Tuning a nanobody against a phage connector protein

The starting design is a 118-residue nanobody that rests on a mostly helical face of its target, a phage gp6-like head-tail connector protein from Bacillota.

Target sequence: MDQELVSRIAATAKSDLQLPDEQLPTIERYVKRAISRILVFCGREDFPPPLEDVAAQIVEDMLRADQVAPSENDVASVTRGDTSISYRDKANSLKETVAFVKNYESQLIPFKRMKLPKDCPP

Starting nanobody: QVQLQESGGGLVQPGGSLRLSCAASGSTSSILLVGWYRQVPGKERELVATISRSGSTYFADSARGRFTISRGNAKNTVYLQMNNLKPEDTAVYYCWSTNRYRPPEETWGQGTQVTVSS

Modelled complex:
């Protein structure tokens, strides 16, 4: 995993959400998951540069859903009556990553690779 | 809502250059990607180039090395500079954008004709 890529996307998400530096390790874990799922969706090993901003948006959505960052409307926190993230199931976080990436399908499809080179063995 | 207006198309000789413009209006702060597609009659639209909110660019193989994409300073305008044009570049060029909404929304311009002919 390209650490410079991870750091750039994490910095964008941190800045957009106005999160403190102490959250960078957490944000980077979300970024790595998002990058991996985007590459799988696109059938690529190389990450297209414009998708850095798409990945940041996906990470921001995941961070809001997991209550690492405030919601725009703050409705989820009121509904639950408890702001702790200890209720979160890690298995559900993985399933949520897949779902969040799929929501951005229209932005990813232009970068999807449809065939492999003939002379490139597995 | 975002609206896109293309301009700058026209007739040019092989080897010539054109600069297409895509002016965005409306809820432009929500825009995440802007790009150009082109369509030859009877074929599907194909991606030519994209530029992200942060300025990162991507080019299809057919455009790489001949085309550049950039954004105006204070304007919500994206430019496609097309150099060394060939007859196979003849197409209707569409501006396209996508945004930060949930779910993301796409917007298309009405298209501008580019014709490369002697």
């Amino acid at each position: 995993m390209d650490q410079e890529l991870v750091s750039r996307i994490a910095a964008t998400a941190k800045s957009d959400l106005q999160l403190p530096d102490e959250q960078l390790p957490t944000i980077e874990r979300y970024v790595k998951r998002a990058i991996s799922r985007i590459l799988v969706f696109c059938g690529r090993e190389d990450f297209p540069p414009p998708l850095e901003d798409v990945a940041a948006q996906i990470v921001e959505d995941m961070l809001r859903a997991d209550q690492v960052a405030p919601s725009e409307n703050d409705v989820a926190s009121v509904t639950r009556g408890d702001t702790s993230i200890s209720y979160r199931d890690k298995a559900n976080s993985l399933k949520e990553t897949v779902a969040f990436v799929k929501n951005y399908e229209s932005q990813l499809i232009p970068f999807k690779r449809m065939k492999l080179p003939k002379d490139c063995p597995p | 809502q975002v609206q896109l207006q293309e301009s700058g198309g026209g007739l040019v000789q092989p080897g010539g250059s054109l600069r297409l413009s895509c002016a965005a209006s409306g809820s432009t702060s929500s825009i995440l990607l802007v790009g150009w597609y082109r369509q030859v009659p009877g074929k599907e639209r194909e991606l030519v180039a994209t530029i992200s909110r942060s300025g990162s660019t991507y080019f299809a193989d057919s455009a790489r090395g001949r085309f550049t994409i950039s954004r105006g300073n204070a304007k919500n305008t994206v430019y496609l500079q097309m150099n060394n044009l060939k007859p196979e570049d003849t197409a209707v060029y569409y501006c396209w954008s996508t945004n930060r909404y949930r779910p993301p929304e796409e917007t298309w311009g009405q298209g501008t004709q580019v014709t490369v002919s002697s």

All structures and outcomes here are computed predictions, and none is an experimental measurement. Numbering runs sequentially along each chain, without an antibody scheme. Residues belong to the nanobody unless marked as the target's.

CDR1 lays two leucines over the area around target Val54. CDR2 reaches the target's Pro48–Pro50 stretch, Asp53 and Asp16. CDR3 runs along the helix carrying target Ser106 and Gln107, and points two arginines toward acidic residues. Each candidate is built on the running best, initially this design, and compared with it.

1. Q: Leu33 in CDR1 packs against target Pro50 and Val54. Does predicted binding survive p.Leu33Gly intact? A: No, it weakens sharply, and the model finds no convincing docked arrangement. Glycine has no side chain, so the replacement probably leaves a hole over a hydrophobic patch and may also loosen the loop.

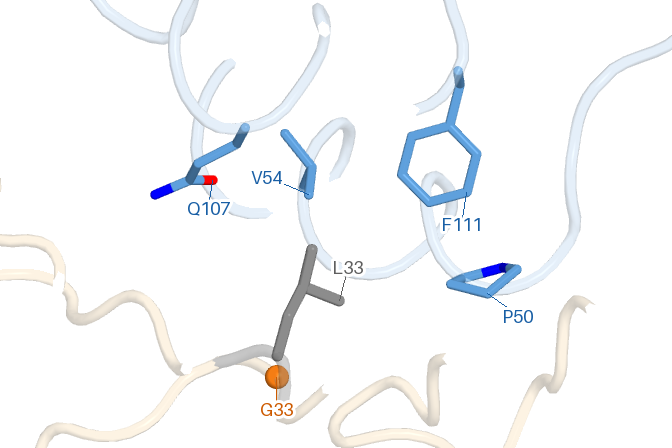
Close-up of p.Leu33Gly laid onto the earlier pose near target Pro50 and Val54, with the old side chain gray, the new one orange and target residues blue. Throughout, dashed lines are the polar contacts of just the one model drawn; a bond that most other predictions lack is treated as absent in the text.

2. Q: In CDR2, Ser52 touches target Pro50 and hydrogen-bonds to target Asp53, while Tyr58 lies against target Pro48, Pro50 and Phe111. How would you characterise p.Ser52His + p.Tyr58Leu? A: Predicted binding is badly impaired, with no reliable pose. Histidine may crowd the serine's space, and leucine lacks tyrosine's flat ring. Either could be responsible.

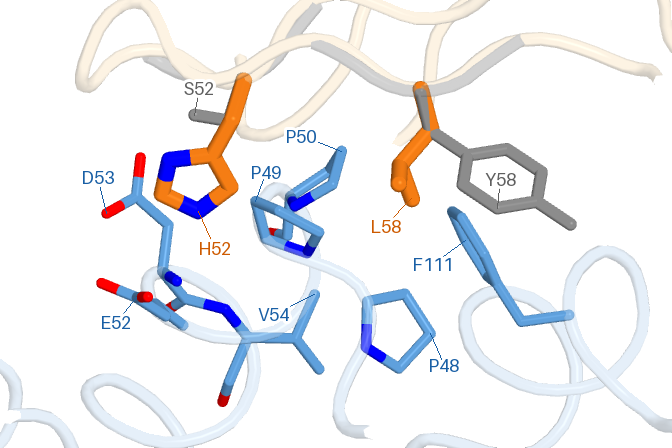
The p.Ser52His + p.Tyr58Leu candidate laid onto the earlier pose, with target Pro48, Pro50, Asp53 and Phe111.

3. Q: Leu33 covers target Pro50 and Val54. Arg53 in CDR2 forms a salt bridge with target Asp16 and a backbone hydrogen bond to target Asp53. How does p.Leu33Arg + p.Arg53Leu affect the computed favourability of binding? A: It drops steeply, and placement becomes uncertain. The swap puts a charge on a greasy patch and removes one beside an acid, two plausible costs that this candidate cannot separate.

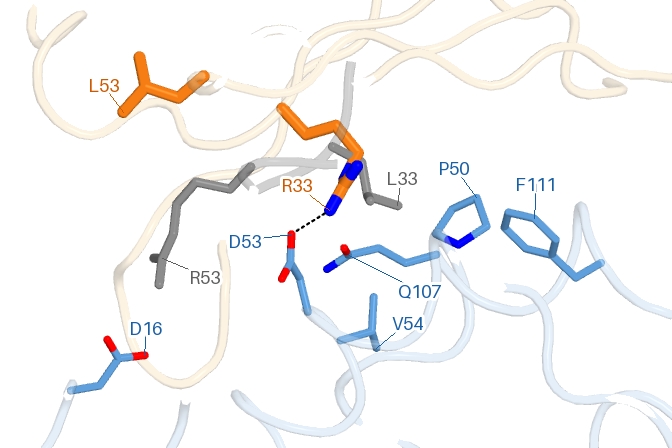
Close-up of p.Leu33Arg + p.Arg53Leu with target Asp16, Pro50, Asp53 and Val54.

4. Q: Ser52 sits against target Pro50 and Asp53, and Ser56, also in CDR2, against target Pro49 and Pro50. With p.Ser52Phe + p.Ser56Val, would the modelled complex be more or less stable? A: Much less stable, with no trustworthy pose. Prolines can welcome hydrophobic neighbours, but both replacements add bulk where the loop may have little room.

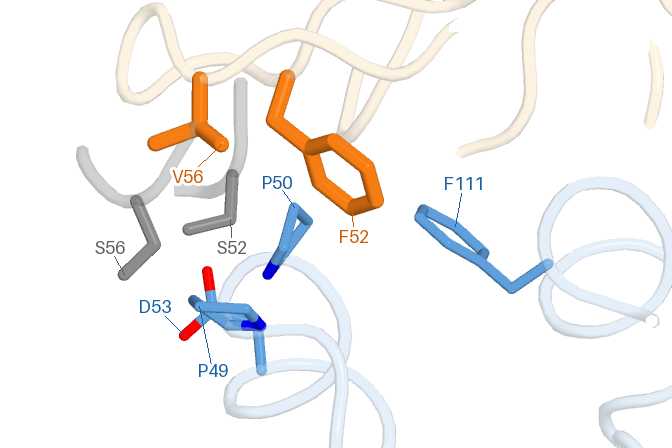
Close-up of p.Ser52Phe + p.Ser56Val with target Pro49, Pro50 and Asp53.

5. Q: Leu32 in CDR1 contacts target Asp53, Val54 and Gln57, and Thr50 in CDR2 contacts target Phe111. True or false: p.Leu32Pro + p.Thr50Val changes predicted binding very little. A: True, and the running best stays. Pro32 keeps only target Gln57, Val50 still meets target Phe111, and Leu33 picks up target Gln107. Valine has nearly threonine's shape, and the new contact may offset those lost.

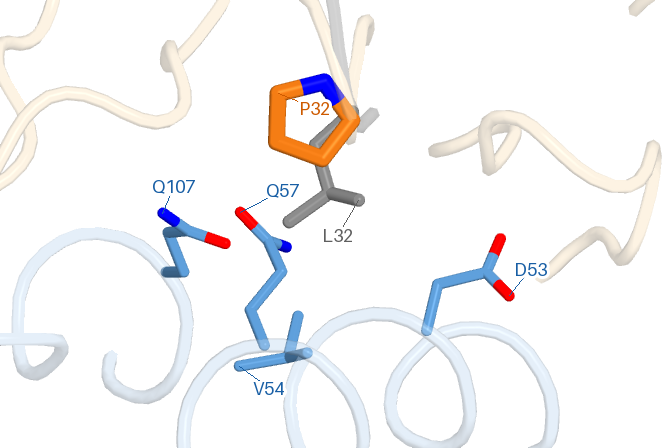
Close-up of p.Leu32Pro with target Asp53, Val54, Gln57 and Gln107.

6. Q: Tyr58 rests on target Pro48, Pro50 and Phe111. Does predicted binding come through p.Tyr58Phe intact? A: Yes, at about the same level, so the replacement is not adopted. Phe58 keeps all three contacts and adds target Arg44, while Arg100 in CDR3 loses its salt bridge to target Asp16. The ring seems to matter more than the hydroxyl.

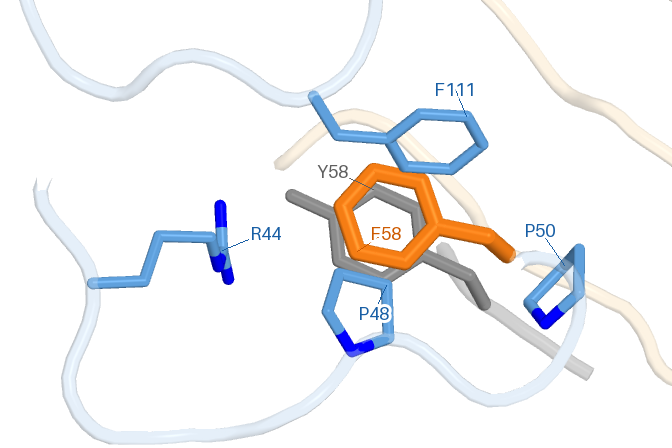
Close-up of p.Tyr58Phe with target Arg44, Pro48, Pro50 and Phe111.

7. Q: Leu32 touches target Asp53, Val54 and Gln57, and Ser52 hydrogen-bonds to that same aspartate. What is the outcome of p.Leu32Phe + p.Ser52Asp? A: Predicted binding is severely impaired, and the model cannot settle on a pose. Asp52 would bring a negative charge up to target Asp53, though the larger Phe32 could also be at fault.

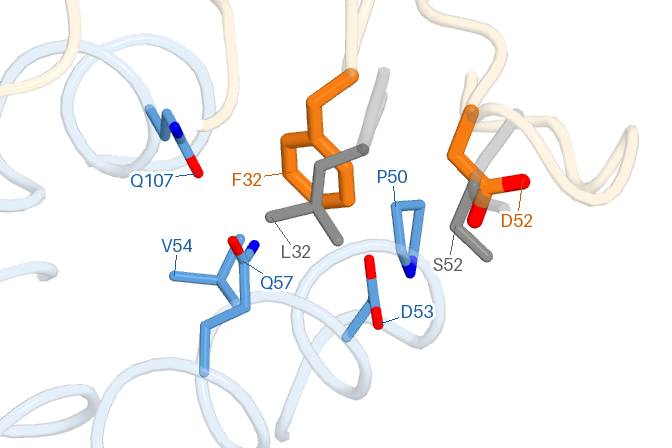
Close-up of p.Leu32Phe + p.Ser52Asp with target Pro50, Asp53, Val54 and Gln57.

8. Q: Ser52 contacts target Pro50 and Asp53, and Tyr58 contacts target Pro48, Pro50 and Phe111. What does p.Ser52Arg + p.Tyr58Phe do to the computed favourability of binding? A: It falls a long way, leaving no dependable pose. Since p.Tyr58Phe alone is tolerated, suspicion falls on Arg52. Its charge complements the target's aspartate, but its length probably does not fit.

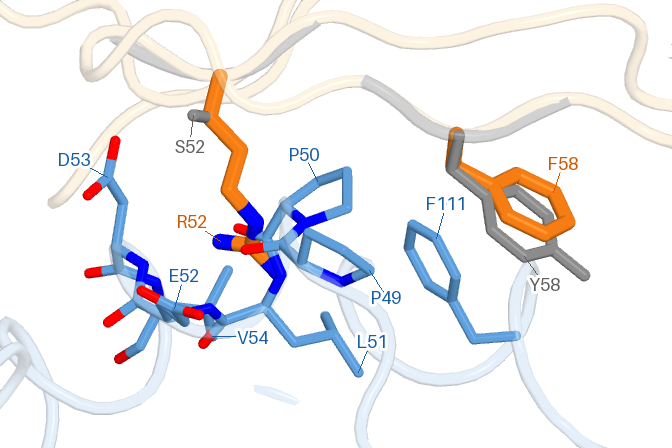
The p.Ser52Arg + p.Tyr58Phe candidate laid onto the earlier pose, with target Pro50, Asp53 and Phe111.

9. Q: Thr98 in CDR3 packs against target Gln107 and hydrogen-bonds to it. Would p.Thr98Val make the modelled complex more or less stable? A: Much more stable, and this becomes the running best. Val98 gives up the hydrogen bond but touches target Ser106 as well as Gln107. Leu32 gains target Gln107, Leu33 trades target Val54 for Phe111, and Arg102 gains target Asn103. Meanwhile Arg100 loses target Asp16, and Pro104 loses target Tyr104. A side chain of similar shape may let the loops resettle, but the contacts do not explain so large a gain.

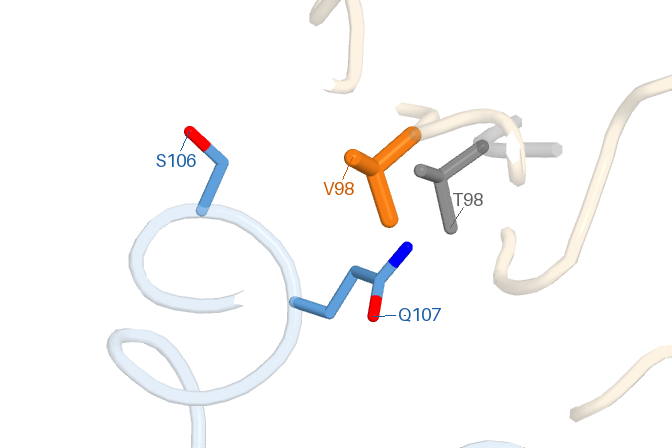
Close-up of p.Thr98Val with target Ser106 and Gln107.

10. Q: Thr50 touches target Phe111. Tyr58 now hydrogen-bonds to target Arg44 besides covering target Pro48, Pro50 and Phe111. True or false: p.Thr50Tyr + p.Tyr58Gln has little effect on predicted binding. A: False; it deteriorates greatly, and no credible pose emerges. A ring at position 50 may be too bulky, or glutamine may cover the target's prolines poorly.

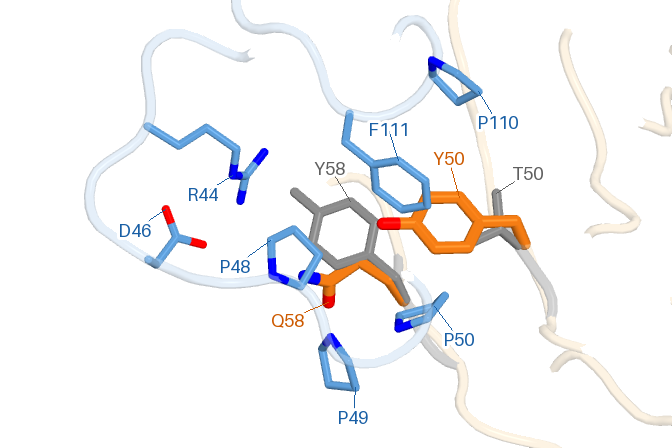
The p.Thr50Tyr + p.Tyr58Gln candidate laid onto the earlier pose, with target Arg44, Pro48, Pro50 and Phe111.

11. Q: Pro103 in CDR3 only grazes target Lys102 and Asn103. Does predicted binding survive p.Pro103Met intact? A: No, it weakens greatly. Met103 makes no lasting contact with the target. Leu32 loses target Val54, Arg100 its backbone hydrogen bond to target Gln57, and Arg102 its salt bridge to target Asp61. Proline restricts the backbone, so it probably helps hold the loop in shape.

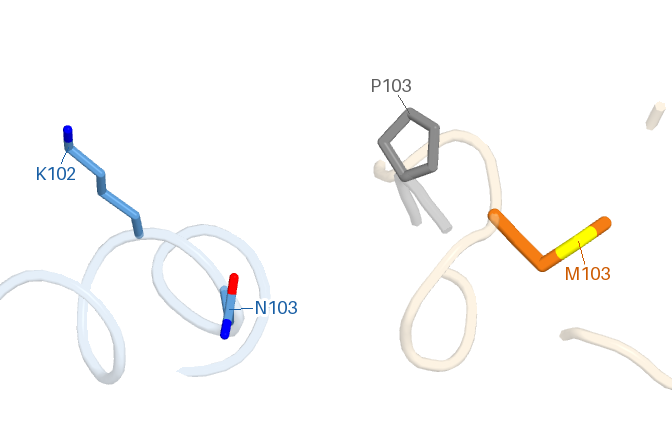
Close-up of p.Pro103Met with target Lys102 and Asn103.

12. Q: In CDR3, Trp96 leans on target Pro110, and Val98 on target Ser106 and Gln107. How would you characterise p.Trp96Tyr + p.Val98Leu? A: Predicted binding is heavily impaired, with no well-defined pose. Tyrosine offers the proline a smaller surface, and leucine reaches farther than valine. Either might disturb the fit.

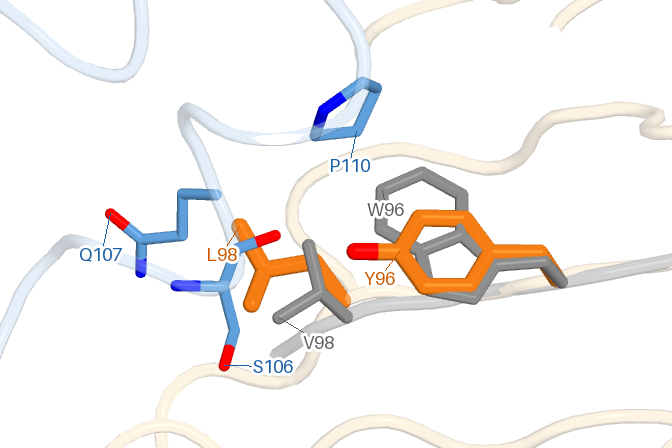
The p.Trp96Tyr + p.Val98Leu candidate laid onto the earlier pose, with target Ser106, Gln107 and Pro110.

13. Q: Pro104 in CDR3 contacts target Asn103, Ser106 and Gln107. How is the computed favourability of binding affected by p.Pro104Thr? A: It goes up, and the candidate becomes the running best, keeping Val98. Thr104 touches only target Asn103, but Arg53 and Arg100 both regain salt bridges to target Asp16. Leu33 trades target Pro50 for Val54, and Arg102 lets go of target Asp61 and Asn103. A freer backbone here may let the arginines settle beside the acid.

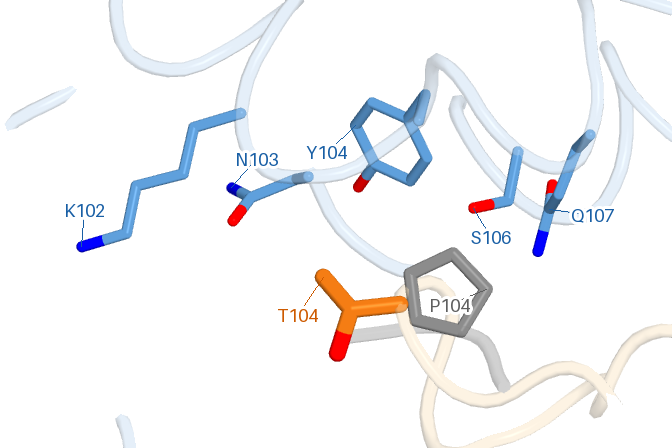
Close-up of p.Pro104Thr with target Asn103, Ser106 and Gln107.

14. Q: Arg53 forms a salt bridge with target Asp16. If p.Arg53Gly went in, would the modelled complex be more or less stable? A: Far less stable, with no convincing placement. This single replacement shows that the arginine matters, probably as a charged anchor, although glycine may also make CDR2 floppier.

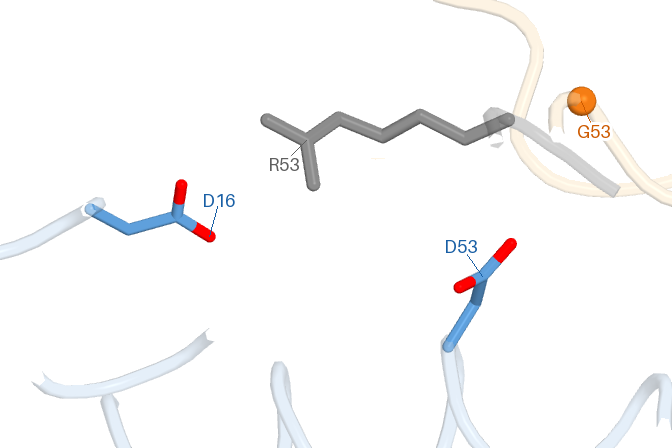
Close-up of p.Arg53Gly with target Asp16 and Asp53.

15. Q: Ser52 still touches target Pro50 and hydrogen-bonds to target Asp53. True or false: p.Ser52Gly changes predicted binding very little. A: True, so the running best keeps its serine. Gly52 merely brushes those two residues. The hydrogen bond appears dispensable, which suggests that being small is the main requirement here.

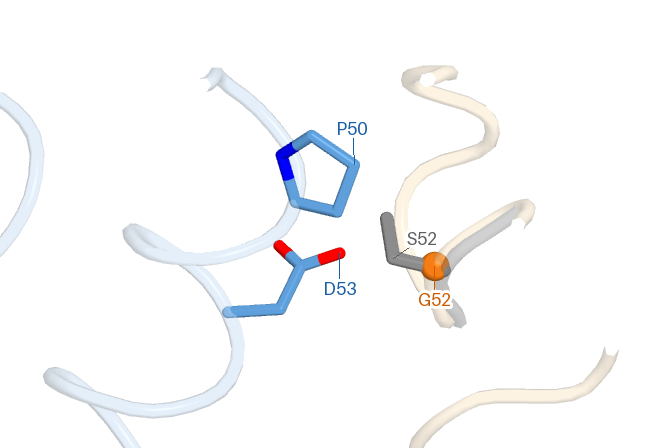
Close-up of p.Ser52Gly with target Pro50 and Asp53.

16. Q: Ser54 in CDR2 hydrogen-bonds to target Asp53 through both backbone and side chain, and Val98 touches target Gln107. Does predicted binding survive p.Ser54Leu + p.Val98Thr intact? A: Yes, and it improves, so both replacements enter the running best. Leu54 packs against target Asp53, and the restored Thr98 hydrogen-bonds to target Gln107. Pro103 gains backbone hydrogen bonds to target Ser106 and Gln107, while Thr104 leaves target Asn103. CDR3 may be better seated, but neither replacement can take the credit alone.

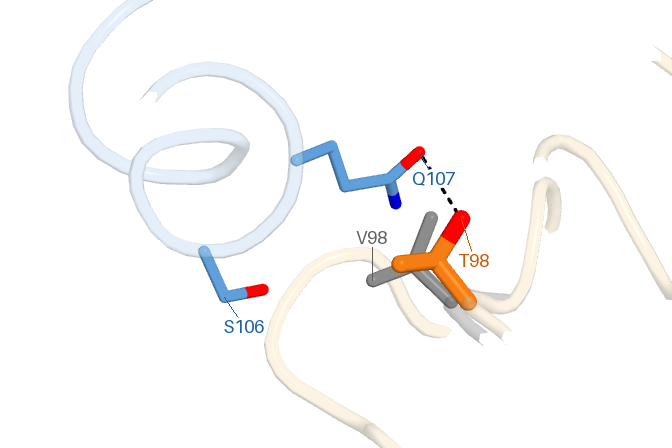
Close-up of p.Val98Thr with target Ser106 and Gln107.

17. Q: Ser52 retains its contacts with target Pro50 and Asp53. What is the outcome of p.Ser52Tyr? A: Predicted binding is drastically impaired, and no reliable pose remains. With no second replacement involved, this is the clearest sign that the site lacks room for a large side chain, even one carrying a hydroxyl.

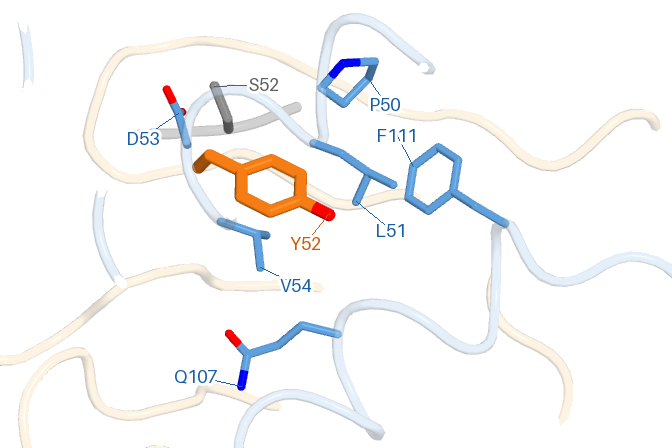
Close-up of p.Ser52Tyr with target Pro50, Asp53 and Val54.

18. Q: Tyr58 engages target Arg44, Pro48, Pro50 and Phe111. Pro103 packs against target Asn103 and Tyr104, and its backbone hydrogen-bonds to target Ser106 and Gln107. How does p.Tyr58Lys + p.Pro103Val affect the computed favourability of binding? A: It plunges, and docking becomes uncertain. Lysine removes the ring and brings a like charge toward target Arg44, while valine releases proline's hold on the loop. Both could contribute.

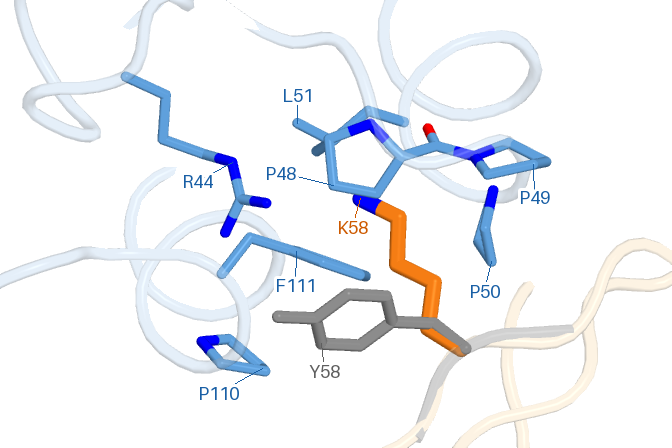
Close-up of p.Tyr58Lys laid onto the earlier pose, with target Arg44, Pro48, Pro50 and Phe111.

The overall best is candidate 16, which differs from the start by p.Ser54Leu + p.Pro104Thr, since position 98 has returned to threonine. It is predicted to bind far better than the starting design, and its interface is modelled with confidence.

Final nanobody: QVQLQESGGGLVQPGGSLRLSCAASGSTSSILLVGWYRQVPGKERELVATISRLGSTYFADSARGRFTISRGNAKNTVYLQMNNLKPEDTAVYYCWSTNRYRPTEETWGQGTQVTVSS

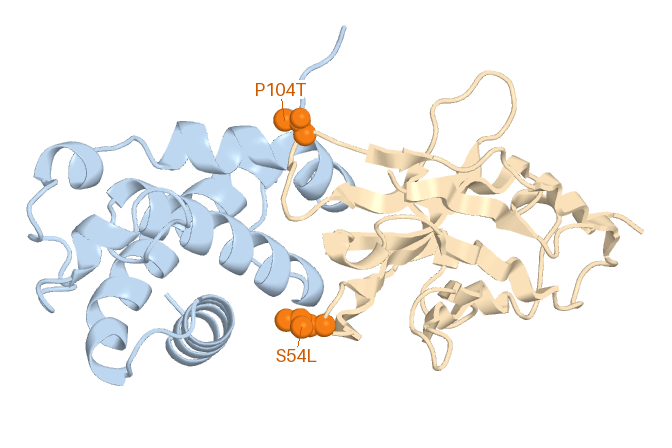
The whole final complex, with the target pale blue, the nanobody pale orange and the side chains that differ from the start as orange spheres.

What does this target want from a binder? The predictions favor hydrophobic cover around its Pro50, Val54 and Phe111, supplied by Leu33 and an aromatic ring at position 58, either tyrosine or phenylalanine. They favor positive charge at target Asp16, from Arg53 with Arg100 alongside. Position 52, beside target Asp53, does best as serine or glycine, whereas position 54 accommodates leucine.

Along the helix bearing target Gln107, the predictions favor a compact, branched threonine or valine at position 98, with the better choice possibly depending on the other replacements present. They also favor proline at 103 and threonine over proline at 104. Trp96 and framework Leu47 cover target Pro110 in the final design, although neither is tested alone.

The clearest things to avoid are bulk at position 52, stripping the side chain from Leu33 or Arg53, and giving up Pro103. Every candidate without a ring at position 58 also fares poorly in the model, though each carries a second replacement that may share the blame.